# Redesigning a minibinder against a Caulobacteraceae methyltransferase domain

The target is a methyltransferase type 11 domain-containing protein from Caulobacteraceae.

Target sequence: MNFGPASGLGVEDGTADVVLVARAFHNWARADLTDRYMAEFFRALKPGGILAVEQHRAEEGLNATDTASTGYVPESYVIRAAQAAGFELDARSELNANAADDRDHPFGVWTLPPVRRTEQGGRTLTEAERAAFDAIGESDRMTLRFRKPE

Starting binder sequence: MEEAEIERILEEVLKDENVPSFIKEILKEAKKNRLIIAARRSDNNFIFPVLIGGKRIIIIIEKKRQ

A model of the two together, with the target as the first chain:
């Protein structure tokens, strides 16, 4: 568990204009560290500063600790954690949504493009399986903007 | 002071298939203008504080899994 300047964000409190997080929340959800990282983001940001999140989206209603090992977390999990830290949800977009992603893949989200993991742990995808996962495209992802109050 | 380390981490990020293309574009532009303040690895993340348009932006992205 990493805390403090050497292991945290490496910035002084209240000095950041934006924190941009891409595809990292599942690592924190697995370790039960999401609240601590959200608090670090809140502390690092100026009043009025922005937390922007892009993250592989699990089905609503699922437990984030169950889904996180596959690289997915529910959108509500991220929103609740941000709000608990003091953020306000400022904007939401479906720009990165993909209804074809059923989140059930042999190597978690990394089965899909762009990673396209094709072999792991003695399992190799057939050509048909590879093509099917390629046809899904990139994961279904949340796109959120939070604001630290003025 | 660790410009060589920033370059090495950035090269790793730009080759990483898991890193979204819009993040790579941001980092390439920041590198071009010498605006990357630092670069750090965590267990599963890269962390880049950068200056863009006078704004301090902290970029956090997942590393490709082993």
């Amino acid at each position: 568990m990493n805390f403090g300047p050497a292991s945290g964000l490496g910035v002084e409190d209240g000095t950041a204009d934006v924190v941009l997080v891409a595809r990292a929340f599942h690592n924190w959800a697995r370790a039960d560290l999401t609240d601590r990282y959200m608090a670090e983001f809140f502390r690092a940001l100026k009043p009025g500063g922005i937390l922007a999140v892009e993250q592989h989206r699990a089905e609503e209603g699922l437990n984030a600790t169950d889904t996180a090992s596959t690289g997915y977390v529910p959108e509500s999990y991220v929103i609740r954690a941000a709000q608990a830290a003091g953020f306000e949800l400022d904007a939401r977009s479906e720009l990165n949504a993909n209804a074809a992603d059923d989140r059930d893949h042999p190597f978690g989200v990394w089965t899909l493009p762009p990673v396209r993991r094709t072999e792991q742990g003695g399992r190799t995808l057939t050509e048909a399986e590879r093509a099917a996962f390629d046809a899904i495209g990139e994961s279904d992802r949340m796109t959120l903007r939070f604001r630290k109050p003025e | 002071m660790e410009e060589a380390e920033i370059e090495r981490i950035l090269e790793e990020v730009l080759k990483d298939e898991n890193v979204p293309s819009f993040i790579k574009e941001i980092l390439k532009e920041a590198k071009k203008n010498r605006l990357i303040i630092a670069a750090r690895r965590s267990d599963n993340n890269f962390i880049f504080p950068v200056l863009i348009g006078g704004k301090r932006i902290i970029i956090i992205i997942e590393k490709k899994r082993q």

All structures and binding outcomes here come from computed predictions of the interface, not from measurement.

## Round 1

The binder substitution Ile57→Val shortens a side chain on its second strand that rests against target Val18. Computed binding goes up, and this becomes the working design. Valine keeps the same partner, so a small branched residue appears sufficient, though the contacts do not explain the gain.

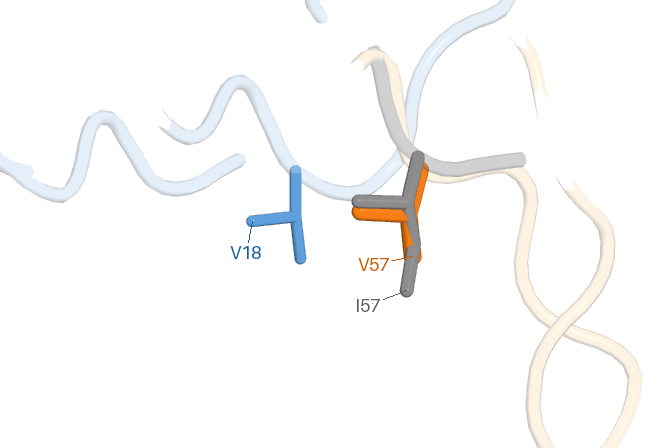
Ile57→Val beside target Val18, with the old side chain gray, the new one orange and the target blue. Here and below, any dashes link polar atoms that lie close in one sampled model; the text follows the consensus of the predictions, so the two can differ.

## Round 2

This round combines Phe22→Ala + Arg40→Asn + Val57→Trp + Glu62→Gln. Phe22 grazes target Leu20 and Glu54, Arg40 hydrogen-bonds to the backbone of target Gly8, and Val57 meets target Val18. Glu62 hydrogen-bonds to target His26 and Asn27 and pairs with the Ala22 backbone.

The variant is predicted to bind worse and is dropped. Ala22 and Asn40 make no lasting contact, while Trp57 adds target Leu20. Gln62 keeps its bonds to target Ala22 and His26 but loses Asn27. The lost hydrogen bonds may outweigh the added packing, although no substitution is isolated.

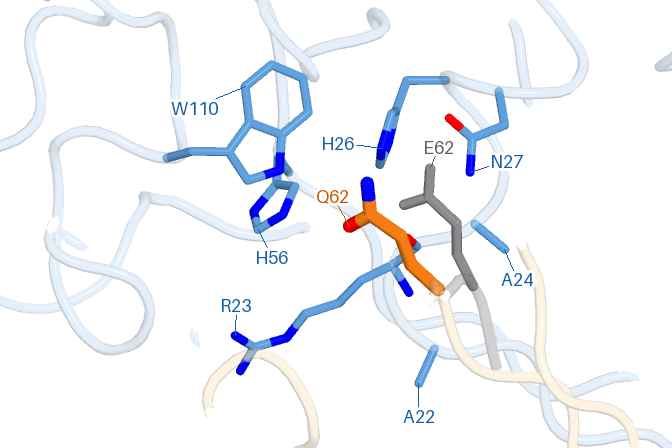
Glu62→Gln with target Ala22, Arg23, His26 and Asn27.

## Round 3

Ile59→Met alters a second-strand residue that only brushes target Leu20. Computed binding goes down, so Ile59 stays. Methionine packs more fully against that leucine, but a flexible chain may support the strand less well than β-branched isoleucine.

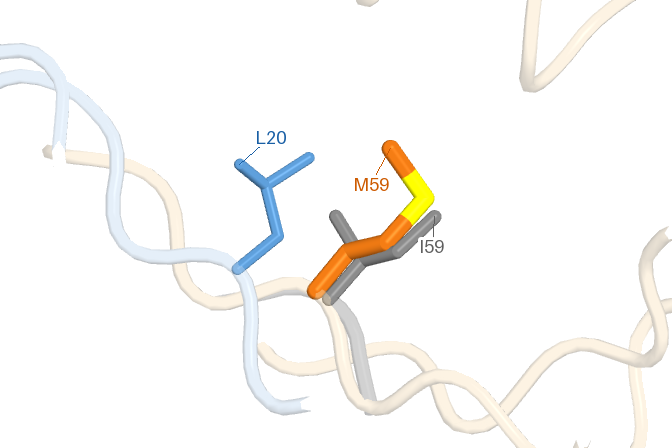
Ile59→Met beside target Leu20.

## Round 4

Ile60→Leu changes a residue lodged among target Val21, Trp28 and Phe41, its backbone paired with target Leu20 and Ala22. Predicted binding is about the same, and Ile60 is retained. Leucine preserves the pairing and trades target Val21 for Tyr37, suggesting that this hydrophobic pocket accepts either shape.

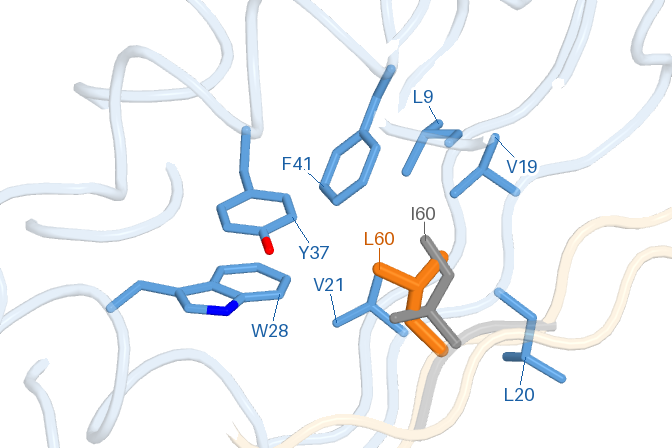
Ile60→Leu among target Val21, Trp28, Tyr37 and Phe41.

## Round 5

Phe22→Asn replaces a ring on the binder's second helix that lightly touches target Leu20 and Glu54. Computed binding holds steady, and the working design stands. Asparagine finds no stable partner, so the phenyl ring probably contributes little.

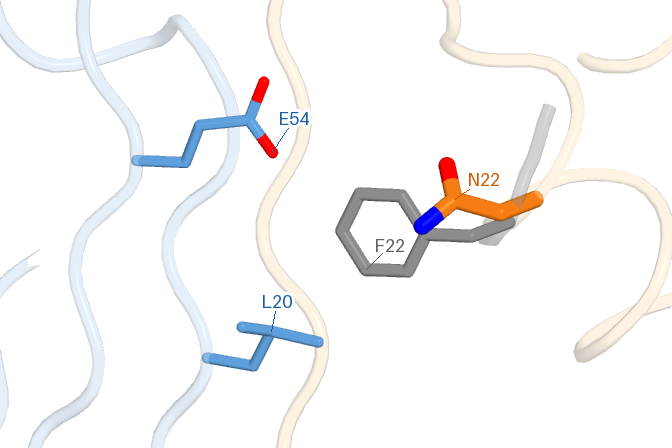
Phe22→Asn near target Leu20 and Glu54.

## Round 6

Arg40→His swaps the loop residue that hydrogen-bonds to the backbone of target Gly8. The variant is predicted to bind about as well and is not adopted. Histidine merely skims target Leu9 and Gly10, which suggests the arginine's bond is dispensable.

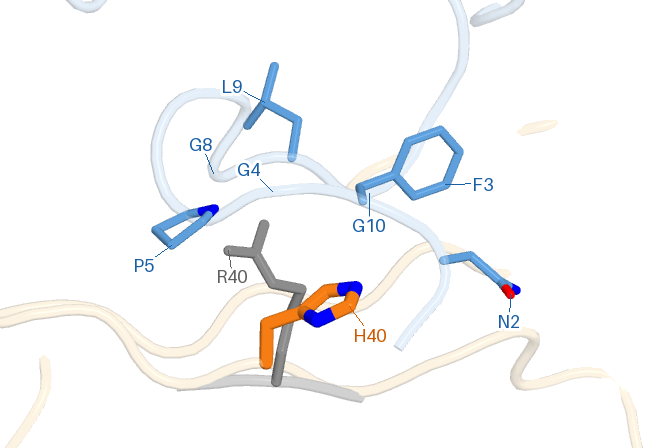
Arg40→His near target Gly8, Leu9 and Gly10.

## Round 7

Ile23→Val trims a helix residue lying against target Leu20. There is little change in computed binding, and Ile23 remains. Valine only grazes target Ala22, while binder Ile47 and Ile60 pick up target Phe3, perhaps offsetting the loss.

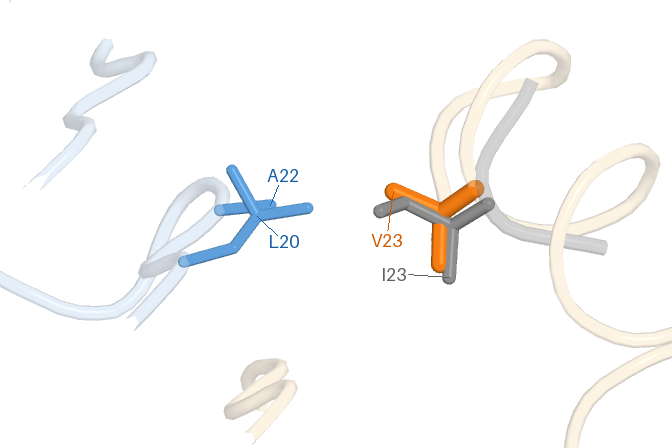
Ile23→Val near target Leu20 and Ala22.

## Round 8

Glu17→Asn removes a charge from a binder loop in faint contact with target Pro114 and Val115. Predicted binding stays level, so Glu17 is kept. Asparagine hydrogen-bonds to the backbone of target Val115, but such a bond may gain little over one to water.

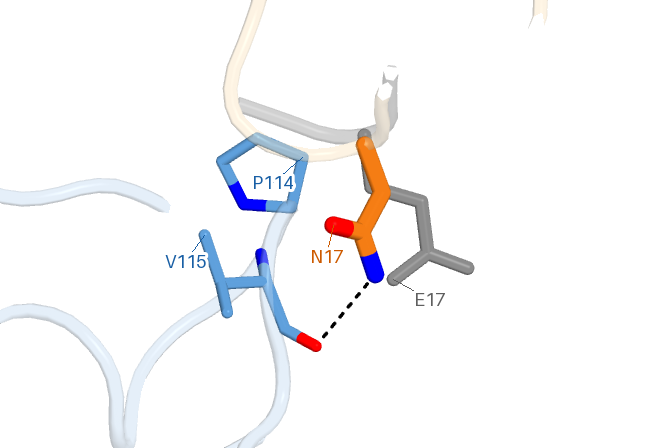
Glu17→Asn beside target Pro114 and Val115.

## Round 9

Asn44→Pro + Arg56→Tyr + Glu62→Val come together. Asn44 brushes target Asn27. Arg56 leans on target Thr15 and pairs with the backbone of target Asp17 and Val18, while Glu62 hydrogen-bonds to target Ala22, His26 and Asn27.

Computed binding goes down sharply, and the set is discarded. The binder cannot be placed reliably, so there are no new contacts to interpret. Valine cannot make glutamate's side-chain hydrogen bonds and proline may distort the loop, but any of the substitutions could be responsible.

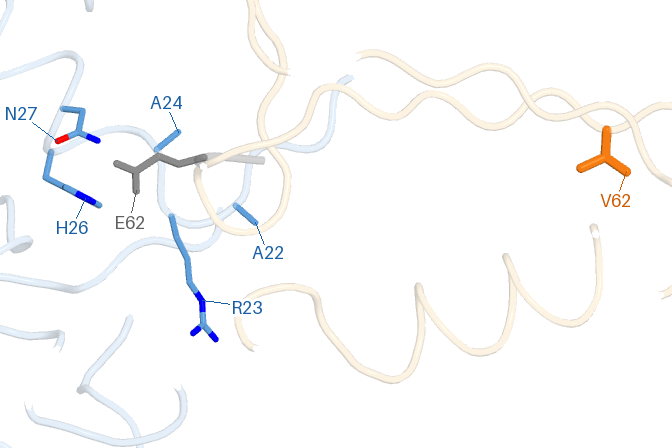
Glu62→Val, overlaid on the earlier design's pose, near target Ala22, His26 and Asn27.

## Round 10

Asn45→Glu lengthens and charges a first-strand residue that sits against target Trp28. The result is predicted to bind better and becomes the working design. Glutamate keeps the packing and adds a hydrogen bond to that tryptophan, plausibly because its longer reach brings an acceptor to the indole NH. Binder Arg65 also gains a backbone hydrogen bond with target Arg117, and binder Lys64 no longer sits near that like charge.

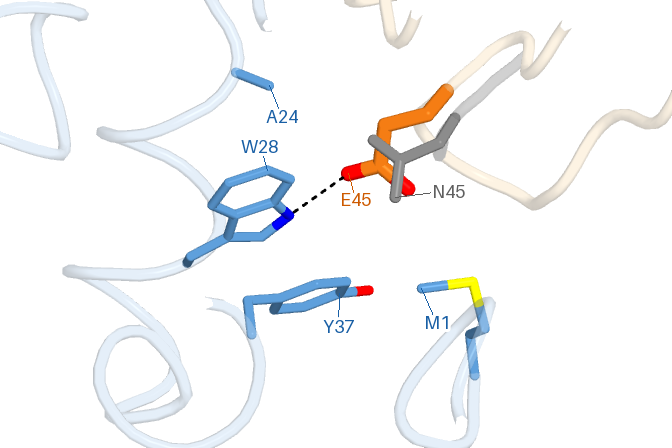
Asn45→Glu with target Ala24, Trp28 and Tyr37.

## Round 11

The substitutions are Pro20→Asp + Ile47→Tyr + Ile58→Met. Pro20 rests on target Arg23 and Ile47 on target Pro5, while Ile58 nestles among target Leu9, Val11, Ala16 and Val19.

Computed binding goes up, and all three carry forward. Asp20 forms a salt bridge with target Arg23, although it lies near the like charge of target Glu54. Tyr47 covers target Gly4 and Leu9, and Met58 meets target Phe3, Leu9 and Val19 with its backbone pairing intact. The salt bridge and the broad ring are plausible contributors, but this round cannot separate them.

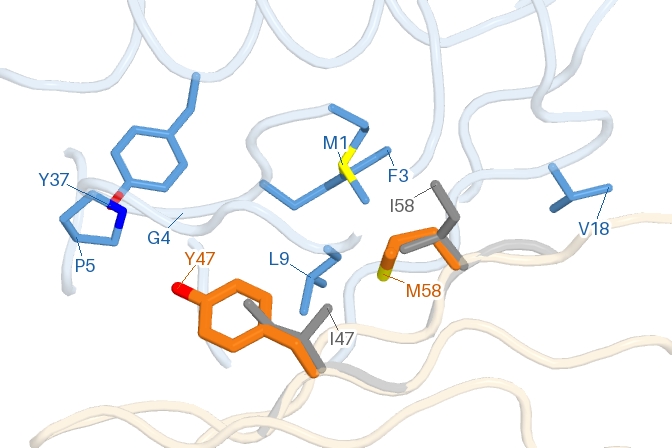
Ile58→Met + Ile47→Tyr with target Phe3, Gly4, Pro5 and Leu9.

## Round 12

Tyr47→Asn replaces the first-strand ring lying over target Gly4 and Leu9. This variant is predicted to bind far worse, so tyrosine stays. Asparagine scarcely reaches target Leu9, suggesting that the target's N-terminal loop needs a large surface to pack against.

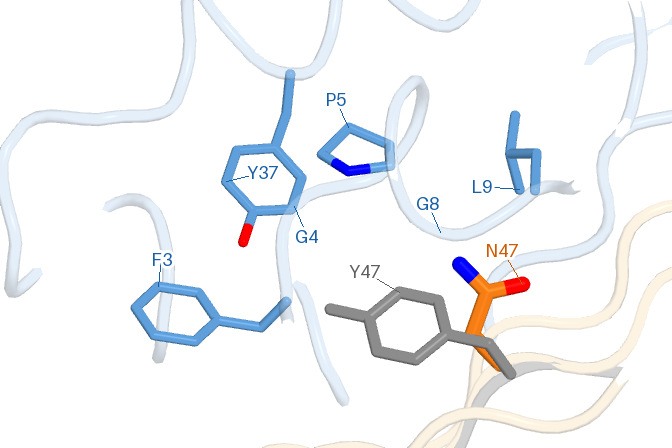
Tyr47→Asn near target Phe3, Gly4 and Leu9.

## Round 13

Glu17→Pro changes the loop residue that skims target Pro114 and Val115. Computed binding goes down, and the substitution is dropped. Proline makes the same faint contacts, but binder Lys64 loses target Val115 and binder Gln66 loses a backbone hydrogen bond with target Arg117. Since asparagine is tolerated here in round 8, backbone restriction is a likelier cause than lost charge.

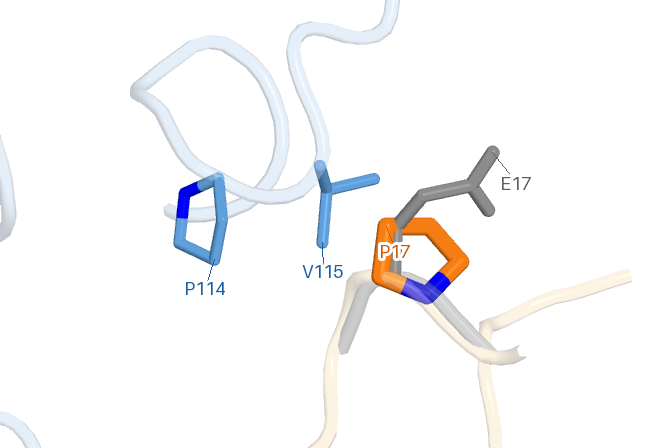
Glu17→Pro beside target Pro114 and Val115.

## Round 14

This round makes Phe22→Tyr + Arg56→Leu + Met58→Ile + Ile61→Ala. Phe22 grazes target Leu20 and Glu54, and Arg56 pairs with the backbone of target Asp17 and Val18. Met58 contacts target Phe3, Leu9 and Val19, and Ile61 brushes target Ala22 and Ala24.

The combination is predicted to bind better and becomes the working design. Tyr22 hydrogen-bonds to target Glu54, and Leu56 adds packing against target Ala16. Ile58 returns to target Leu9, Val11, Ala16 and Val19, while Ala61 remains marginal. Binder Tyr47 also gains a hydrogen bond to the backbone of target Leu9. Closer hydrophobic fit and the new polar contacts may both help, with individual shares unknown.

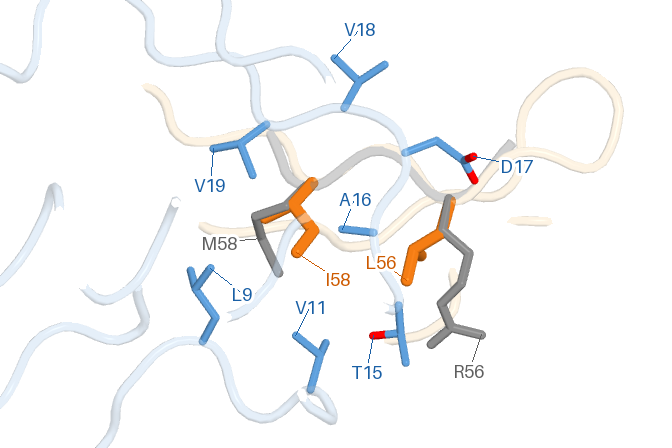
Met58→Ile + Arg56→Leu along target Leu9, Val11, Ala16, Asp17, Val18 and Val19.

## Round 15

Ile60→Val shortens the residue now enclosed by target Phe3, Trp28 and Phe41. Computed binding goes down, leaving Ile60 in place. Valine keeps the backbone pairing and touches target Val21 and Phe41, but no longer Phe3 or Trp28. Given the earlier tolerance of leucine, the pocket seems to care more about volume than branching.

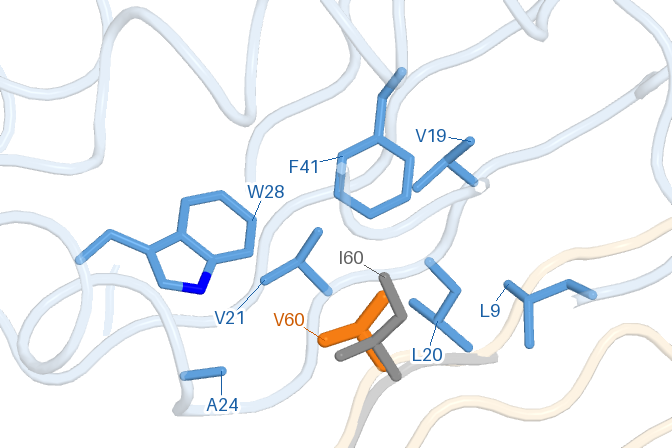
Ile60→Val among target Val21, Trp28 and Phe41.

## Round 16

Asn18→Asp puts a charge on a loop residue resting against target Val115. The variant is predicted to bind worse and is set aside. Aspartate keeps that contact, so local packing does not explain the result. A charge beside a hydrophobic side chain may be costly, and among other shifts, binder Lys64 loses target Val115 and binder Glu62 trades its bond to target Asn27 for one to Trp110.

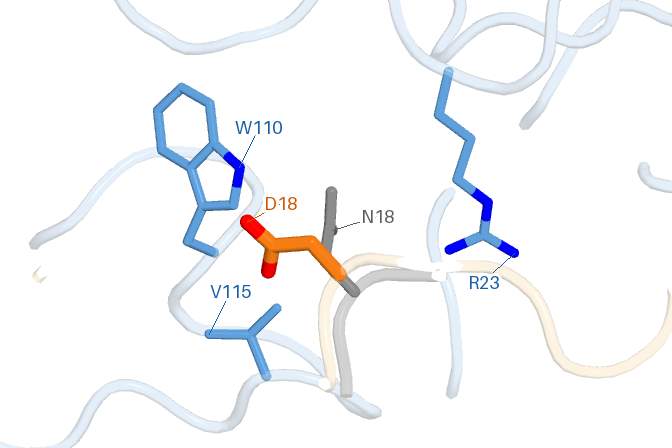
Asn18→Asp near target Arg23, Trp110 and Val115.

## Round 17

Tyr47→Thr exchanges the ring that lies against target Phe3 and Leu9 and hydrogen-bonds to the latter's backbone. Computed binding goes down, and the working design keeps tyrosine. Threonine makes no sustained contact with the target. As with asparagine, a short polar side chain apparently cannot span the gap.

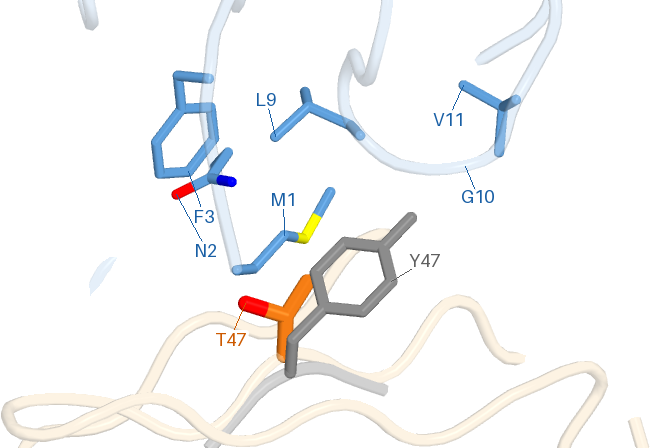
Tyr47→Thr near target Phe3 and Leu9.

## Round 18

The substitutions are Arg40→Gln + Ser42→Ala + Glu45→Trp + Arg65→Trp. Arg40 and Ser42 lightly touch target Asn2 and Phe3, respectively. Glu45 meets target Ala24 and hydrogen-bonds to target Trp28. Arg65 hydrogen-bonds to target Asn27 and, through its backbone, Arg117, while lying near the like charge of target Arg30.

The set is predicted to bind worse and is not kept. Gln40 bonds to the backbone of target Met1 and Phe3, and Ala42 stays peripheral. Trp45 spreads over target Phe3, Asn27, Trp28 and Tyr37, and Trp65 meets target Trp110. Both new tryptophans give up hydrogen bonds that their packing may not repay, though neither is tested alone.

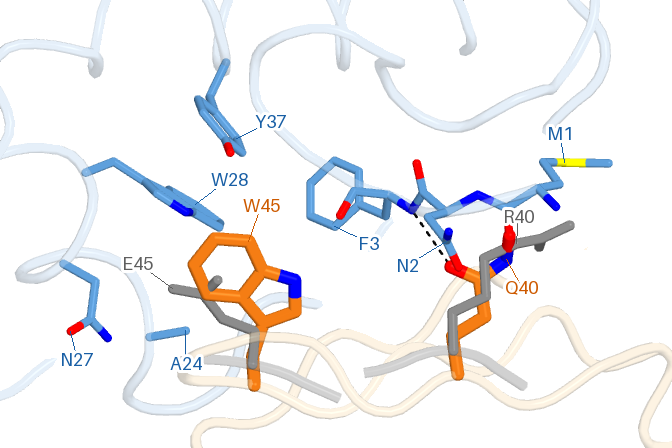
Glu45→Trp + Arg40→Gln with target Met1, Asn2, Phe3, Asn27, Trp28 and Tyr37.

## The resulting design

The best design is the one from round 14, predicted to bind far better than the start. It carries Pro20→Asp + Phe22→Tyr + Asn45→Glu + Ile47→Tyr + Arg56→Leu + Ile57→Val, with position 58 back at isoleucine.

Final binder sequence: MEEAEIERILEEVLKDENVDSYIKEILKEAKKNRLIIAARRSDNEFYFPVLIGGKLVIIIAEKKRQ

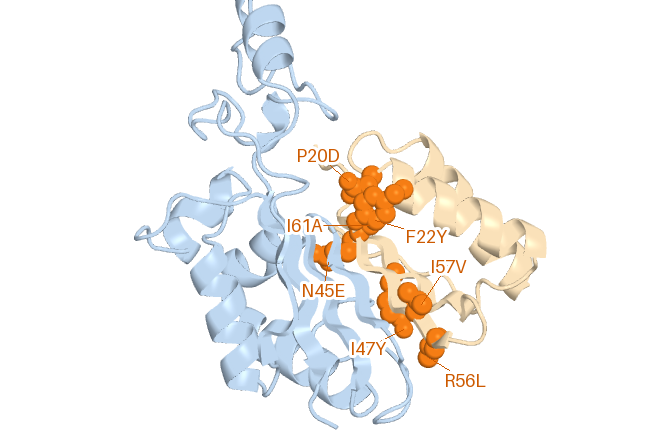
The final complex, with the target pale blue, the binder pale orange and side chains that differ from the start as orange spheres.

## What this target wants from a binder

The predictions favor a binder strand, positions 56 to 62, whose backbone pairs with the target between Asp17 and Ala22. Along it, they favor valine at 57, isoleucine over methionine at 59, and a hydrophobic residue the size of isoleucine or leucine at 60, reaching target Trp28 and Phe41. Leu56 and Ile58 suit the patch around target Ala16, though their support comes from a combined round.

Beside this strand, the clearest preferences are a large ring at binder 47, where tyrosine covers target Leu9, and a long hydrogen-bond acceptor at binder 45, facing target Trp28. Binder Asp20 opposite target Arg23, Tyr22 opposite target Glu54, and Glu62 opposite target His26 and Asn27 supply matching polar chemistry, but none is tested in isolation.

The predictions disfavor short polar residues at binder 47, a smaller side chain at 60, proline at 17 and aspartate at 18. Extra contact alone is a poor guide: methionine at 59 and the tryptophan-bearing combinations all add packing while computed binding goes down.